# Shaping a nanobody against a CinA C-terminal domain

The nanobody covers a surface where helix meets strand on a CinA C-terminal domain-containing protein from Alphaproteobacteria. The helical part mixes charged, polar and hydrophobic side chains, while the strand offers an exposed backbone edge.

Target sequence: MRSSSEPYAELAASTIKDRLGADWGLAETGAAGPSGNRYGDAAGHTCIAINGRYNRVFTLETNSDSREENMWQFASETLTLFKKVLSEAN

Starting nanobody: EVQLVESGGGVVQPGGSLRLSCAASGFTVSDYNMYWYRQAAGIERELIAAILVDGDKSYVDSVKGRFTISRDNSENTMYLQMNSLRAEDTGLYYCARFDYTESGNSYTARAIWGQGTLVTVSS

The two are predicted to dock like this:
């Protein structure tokens, strides 16, 4: 299983949730840039997984090679999605 | 149908000001992180400002202190107030959000853009 993939993100989120005994796990794995990764993904590609009461997985493409821009957008979108999933779980 | 329409671009002298608008339809602007990008001729577009769902704002260093992002939920519109404009601010300005669509067992998010509004800063 390669990193920077939905299955990898799902496994990572599930693993951290179980290891910490938490109600939710969150993982993000991708290529911030400036170059893509060894799997052929362009810079600006990431996978986000949220695992808990239910599971959600996302692939995000920013279409940018700016590492700083991508890291900021990956984090911002990941946390916004997590907040939405938590709201729905109530 | 989700749509974004930028307006307010024009020709302005260095040191001048413009206010860009991003009118949204098909969604509520306060429900999404919203972004401004710009693209100069022959260069990749660059992220310049963001307003998050919670209202937090962020700017790249080159515009910090000169540009202000805001939104008006009653008009379903995002704005970019641009002050102290410089020749290097010339470009096509786009607003954007990520559009999350279901694909198999997951969601794929790609930016959706308006048509852009041209800003020309020339002496």

All structures and binding outcomes here are computed rather than measured. Numbering is sequential along each chain, not by an antibody scheme, and residues belong to the binder unless assigned to the target. Each round is compared with the working design, the best so far.

## Round 1: F98H and Y100H

For the F98H and Y100H variant, predicted binding shows a loss relative to the starting design. In CDR3, F98 rests against target L60, T62, Q73 and E77, while Y100 covers target F58 and L81 and hydrogen-bonds to target E77. Smaller, more polar histidines may cover this patch poorly, although the variant cannot be placed reliably.

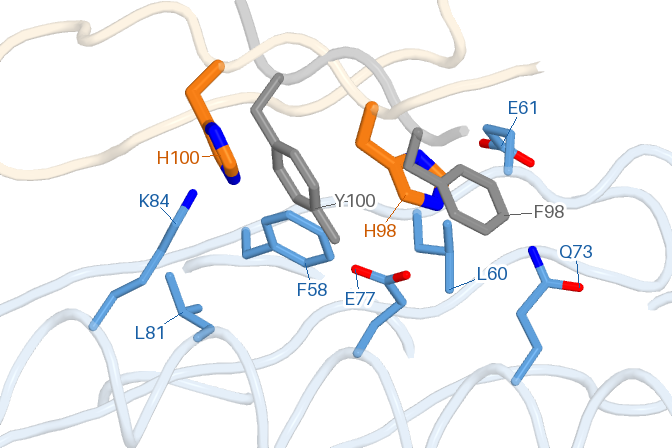
F98H and Y100H near target F58, L60, Q73 and E77, with old side chains gray, new ones orange and target residues blue. Only one of the repeated predictions is pictured each time, with dashes for its possible hydrogen bonds; the description keeps to bonds found in a majority of the models.

## Round 2: S106G

Predicted affinity after S106G stands below that of the working design. S106, in CDR3, hydrogen-bonds to target E6 and touches target V57. No dependable pose emerges, but glycine lacks the hydroxyl and may loosen the loop.

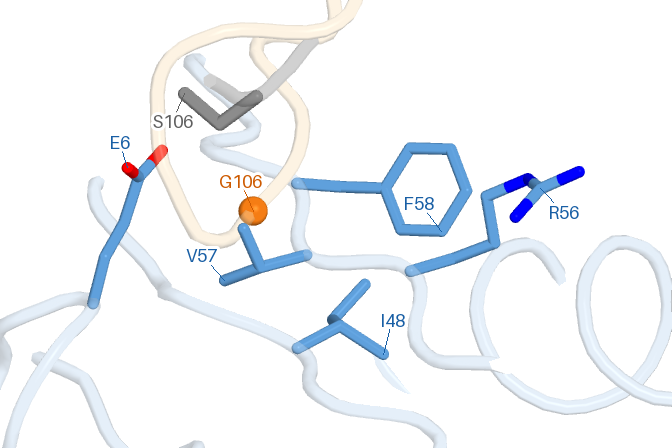
S106G, overlaid on the earlier pose, near target E6 and V57.

## Round 3: S58N and A109Y

Introduced together, S58N and A109Y are a predicted setback for binding. S58, in CDR2, contacts target W72. A109, in CDR3, touches target L60 and pairs with the backbone of target T59 and E61. The variant's placement is uncertain, so contacts cannot explain the loss.

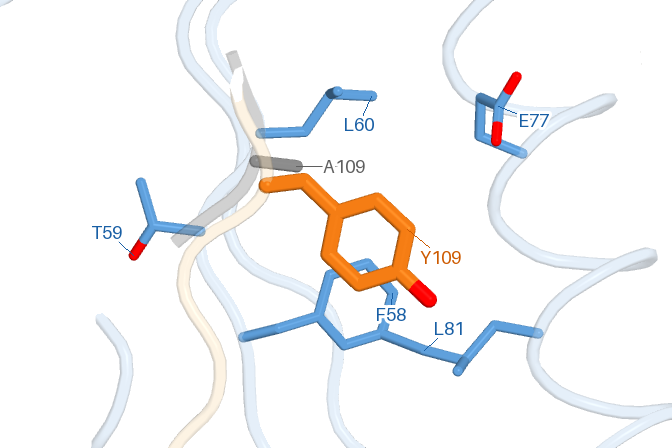
A109Y near target F58, T59 and L60.

## Round 4: Y100T

If the binder takes on Y100T, its engagement is expected to be impaired. The new geometry is unresolved, but threonine is probably too short to replace the ring against target F58 and L81, or to reach target E77.

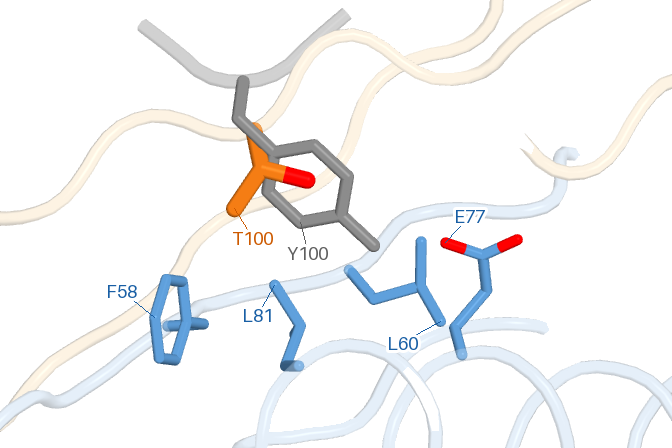
Y100T, overlaid on the earlier pose, near target F58, E77 and L81.

## Round 5: S58K and F98Y

In this binder, S58K and F98Y boost predicted binding, and both are carried forward. K58 keeps the contact with target W72. Y98 loses target T62 but stays against target L60, Q73 and E77, adding a hydrogen bond to that glutamine. A hydroxyl plausibly suits this partly polar site, though neither substitution is tested alone.

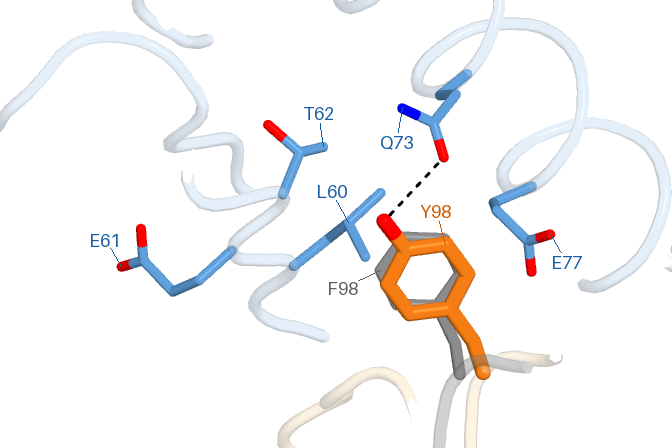
F98Y near target L60, Q73 and E77.

## Round 6: L52T

L52T strengthens modelled binding and joins the working design. In CDR2, leucine only grazes target S76, whereas threonine settles against target W72. K58 gains a salt bridge to target E68, while framework L47 loses its backbone hydrogen bond to target E69 and its contact with target Q73. The smaller residue may let CDR2 sit more favorably.

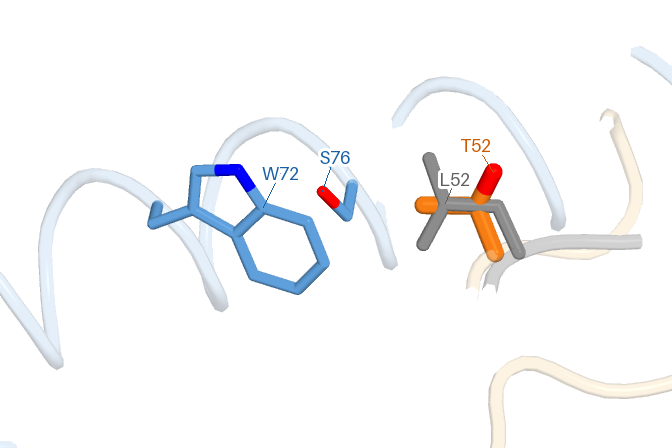
L52T near target W72 and S76.

## Round 7: Y100K, Y107A and A109S

For the Y100K, Y107A and A109S variant, the computed result is a large loss of binding. Y107 lies against target R56 and F58 and pairs with the backbone of target V57 and T59, while A109 touches target L60. No trustworthy pose results, but removing both tyrosines probably strips the aromatic cover from target F58.

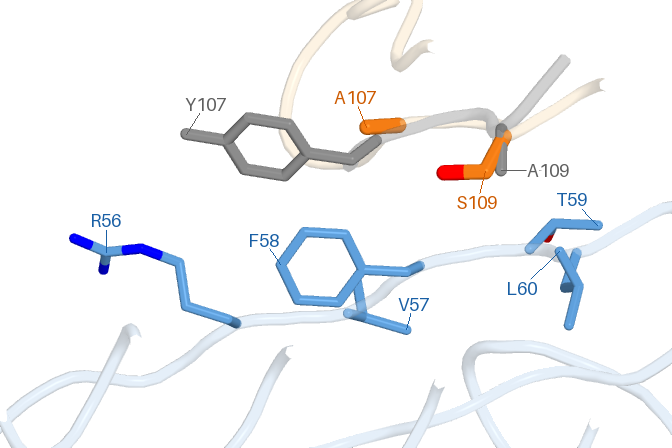
Y107A and A109S along target R56 to L60.

## Round 8: V53D

Predicted affinity after V53D stands about level with that of the working design, which keeps valine. This CDR2 residue goes from skimming target T80 and K83 to forming a hydrogen bond and a salt bridge with them, respectively. The cost of desolvating aspartate may cancel these gains.

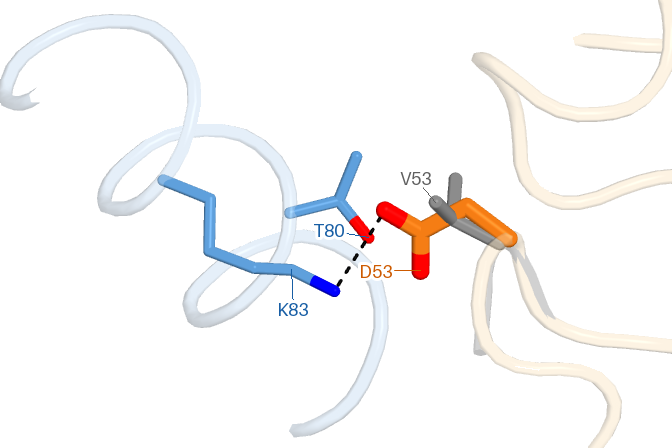
V53D near target T80 and K83.

## Round 9: Y32Q, A50V and Y100L

Together, Y32Q, A50V and Y100L are a setback for computed binding. Q32, in CDR1, turns a faint contact with target K84 into a hydrogen bond, and position 50 stays against target W72. L100 keeps target F58 but loses target L81 and E77, and the K58 salt bridge disappears. These losses may outweigh the new bond.

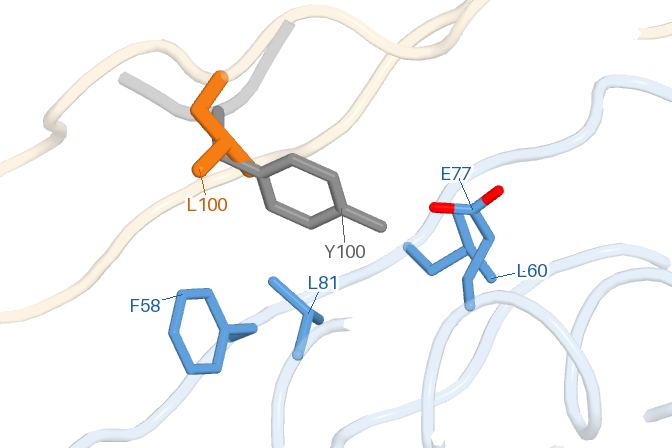
Y100L near target F58, E77 and L81.

## Round 10: Y32W, N33S and Y98T

With Y32W, N33S and Y98T, engagement is predicted to be impaired. W32 gains packing against target T80 and K84, but S33 lacks asparagine's hydrogen bond to target E77, and T98 no longer reaches target L60 or Q73. Added peripheral contact apparently cannot repay losses at the center.

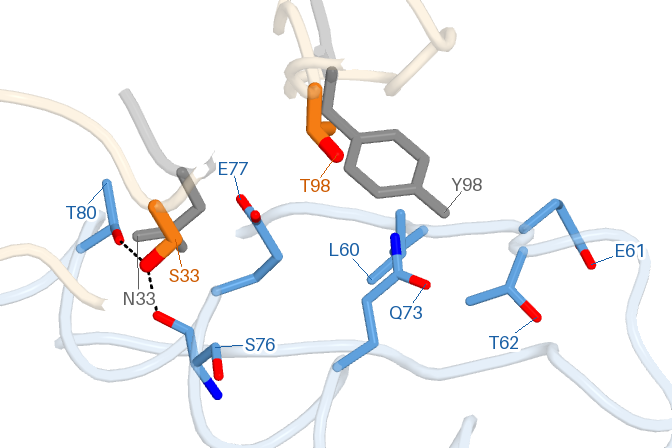
Y98T and N33S near target L60, Q73, E77 and T80.

## Round 11: K58N, Y100T and A109Y

In this binder, K58N, Y100T and A109Y sharply reduce predicted binding. Neutral N58 loses the salt bridge to target E68, and T100 makes no lasting contact. Y109 spreads across target F58, L60 and L81, yet covering that hydrophobic patch from a new position does not rescue the combination.

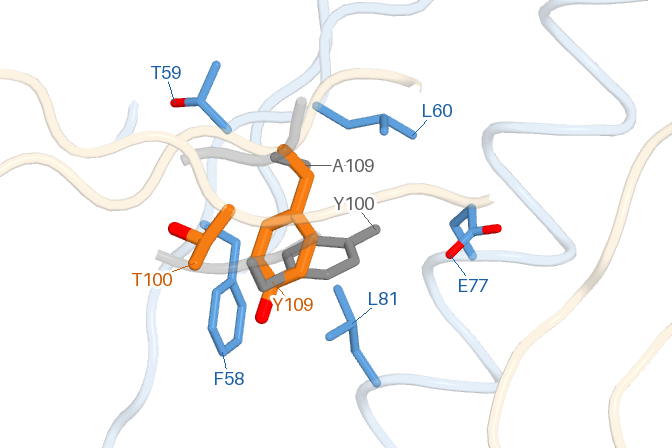
A109Y and Y100T near target F58, L60 and L81.

## Round 12: Y98F, Y107D and T108Q

Y98F, Y107D and T108Q weaken modelled binding. F98 lacks the hydrogen bond to target Q73, D107 retains only its backbone pairing with target T59, and position 108 remains marginal. The lost pairing with target V57 suggests that the Y107 ring helps hold the loop against the strand.

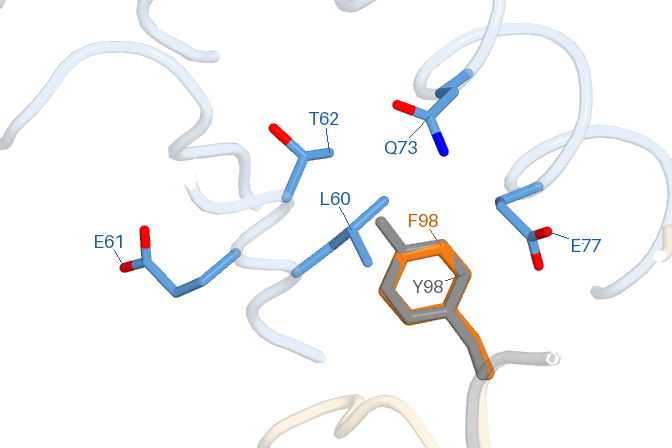
Y98F near target L60, T62 and Q73.

## Round 13: S103R, A109V and A111L

For the S103R, A109V and A111L variant, predicted binding shows a gain, and all three CDR3 substitutions are kept. Position 103, previously without stable contact, forms a salt bridge to target E6. V109 adds packing against target F58 and T59 and restores backbone pairing with target E61, consistent with valine's preference for strands. L111 merely brushes target T62. Their individual contributions cannot be separated.

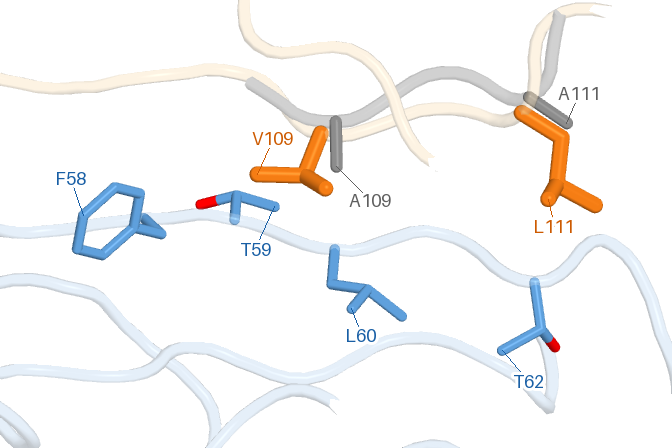
A109V and A111L near target F58, T59, L60 and T62.

## Round 14: T52W

Computed affinity after T52W stands far below that of the working design. Tryptophan keeps target W72 and adds target S76, but N33 loses its hydrogen bond to that serine's backbone, and D54 its salt bridge to target K83. The bulky ring probably displaces its neighbors.

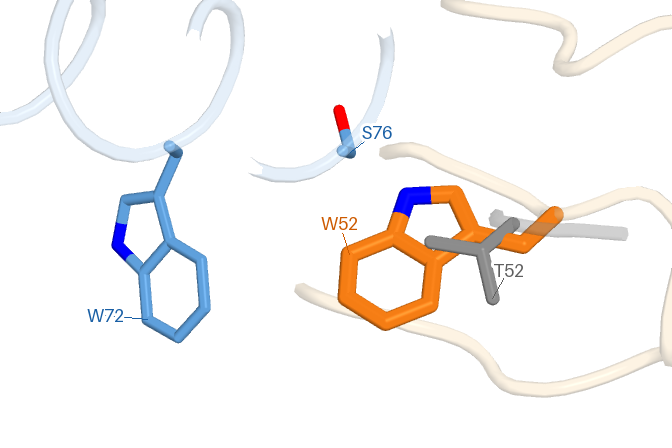
T52W near target W72 and S76.

## Round 15: K58R and L111Y

Introduced together, K58R and L111Y are an expected setback for binding. Arginine reproduces lysine's contacts with target E68 and W72, and Y111 gains a hydrogen bond to target Q73. However, R103 loses its salt bridge and V109 its pairing with target E61, suggesting an unfavorable shift of CDR3.

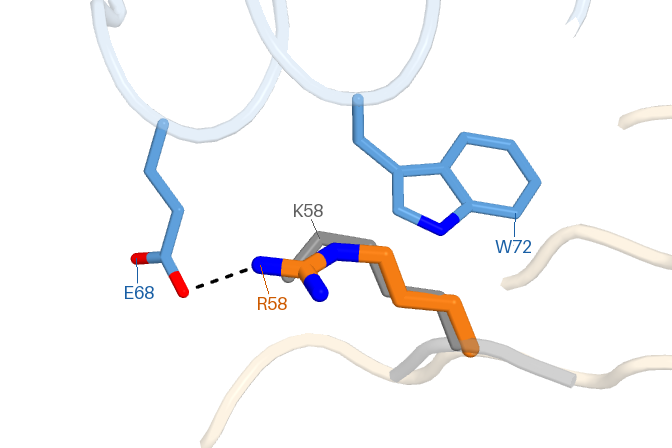
K58R near target E68 and W72.

## Round 16: V53D

If the current working design takes on V53D, its engagement is predicted to be roughly preserved. Aspartate again replaces a glancing contact with a salt bridge to target K83, this time without bonding to target T80. The added charge pair brings no clear benefit, and valine stays.

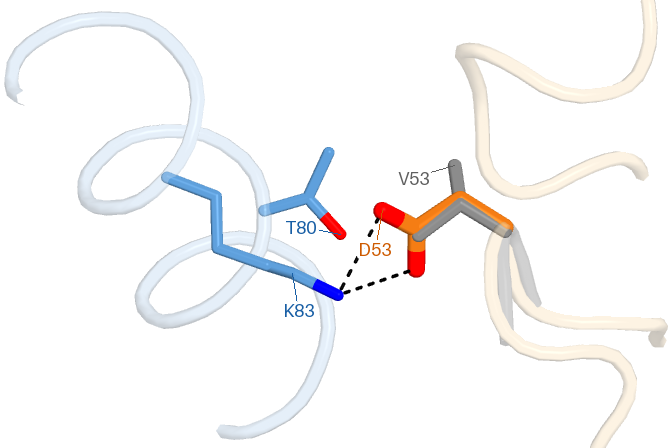
V53D beside target T80 and K83.

## Round 17: Y32L, N33G and K58L

In this binder, Y32L, N33G and K58L greatly reduce modelled binding. Position 32 remains peripheral. G33 keeps a backbone hydrogen bond to target T80 but loses the bonds to target S76 and E77, while L58 touches target W72 without pairing with target E68. Framework Y37 also loses its bond to target Q73, so erosion of the polar network is a plausible cause.

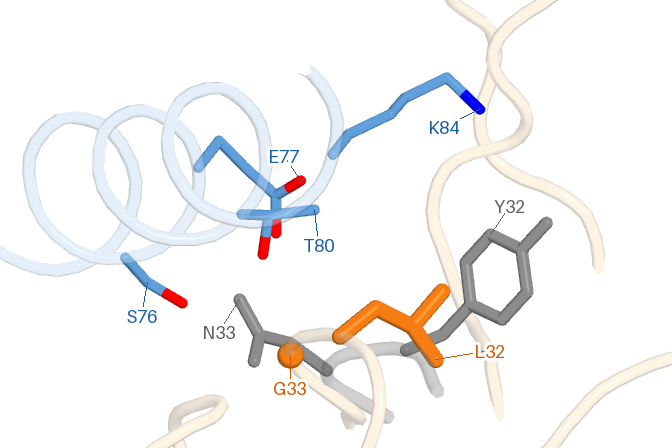
N33G and Y32L near target S76, E77, T80 and K84.

## What the target favors

The best design comes from round 13 and carries L52T, S58K, F98Y, S103R, A109V and A111L. Its predicted binding is far better than that of the starting design, and its interface is modelled with moderate confidence.

Final sequence: EVQLVESGGGVVQPGGSLRLSCAASGFTVSDYNMYWYRQAAGIERELIAAITVDGDKKYVDSVKGRFTISRDNSENTMYLQMNSLRAEDTGLYYCARYDYTERGNSYTVRLIWGQGTLVTVSS

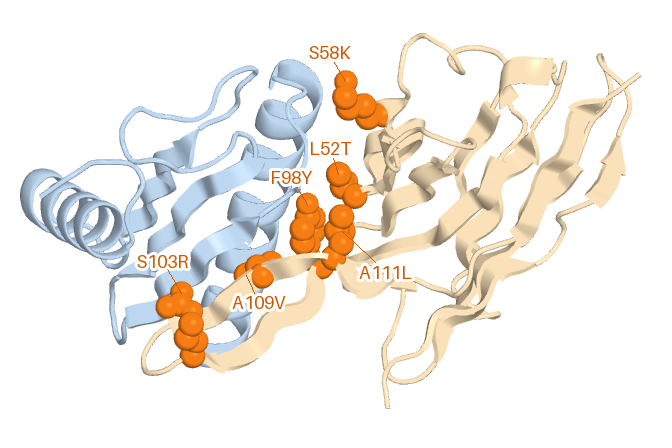
The final complex, with the target pale blue, the binder pale orange and the substituted side chains as orange spheres.

Along the strand, the predictions favor backbone pairing through Y107 and V109, with these residues and Y100 covering target F58. Nearby, S106 and R103 supply a hydroxyl and a positive charge for target E6. Along the helix, they favor tyrosine at 98 against target Q73, a small residue at 52 beside target W72, and lysine at 58 opposite target E68. N33, Y35 and Y37 provide hydrogen bonds across target Q73, E77 and T80.

The predictions disfavor shortening Y100, removing the S106 side chain and placing a bulky ring at 52. Removing the rings at 98 and 107, the amide at 33 or the charge at 58 also appears costly, although that evidence comes from combined substitutions. New contacts at the rim, as at 32 and 53, show no clear predicted benefit, so preserving the central packing and hydrogen bonds comes first.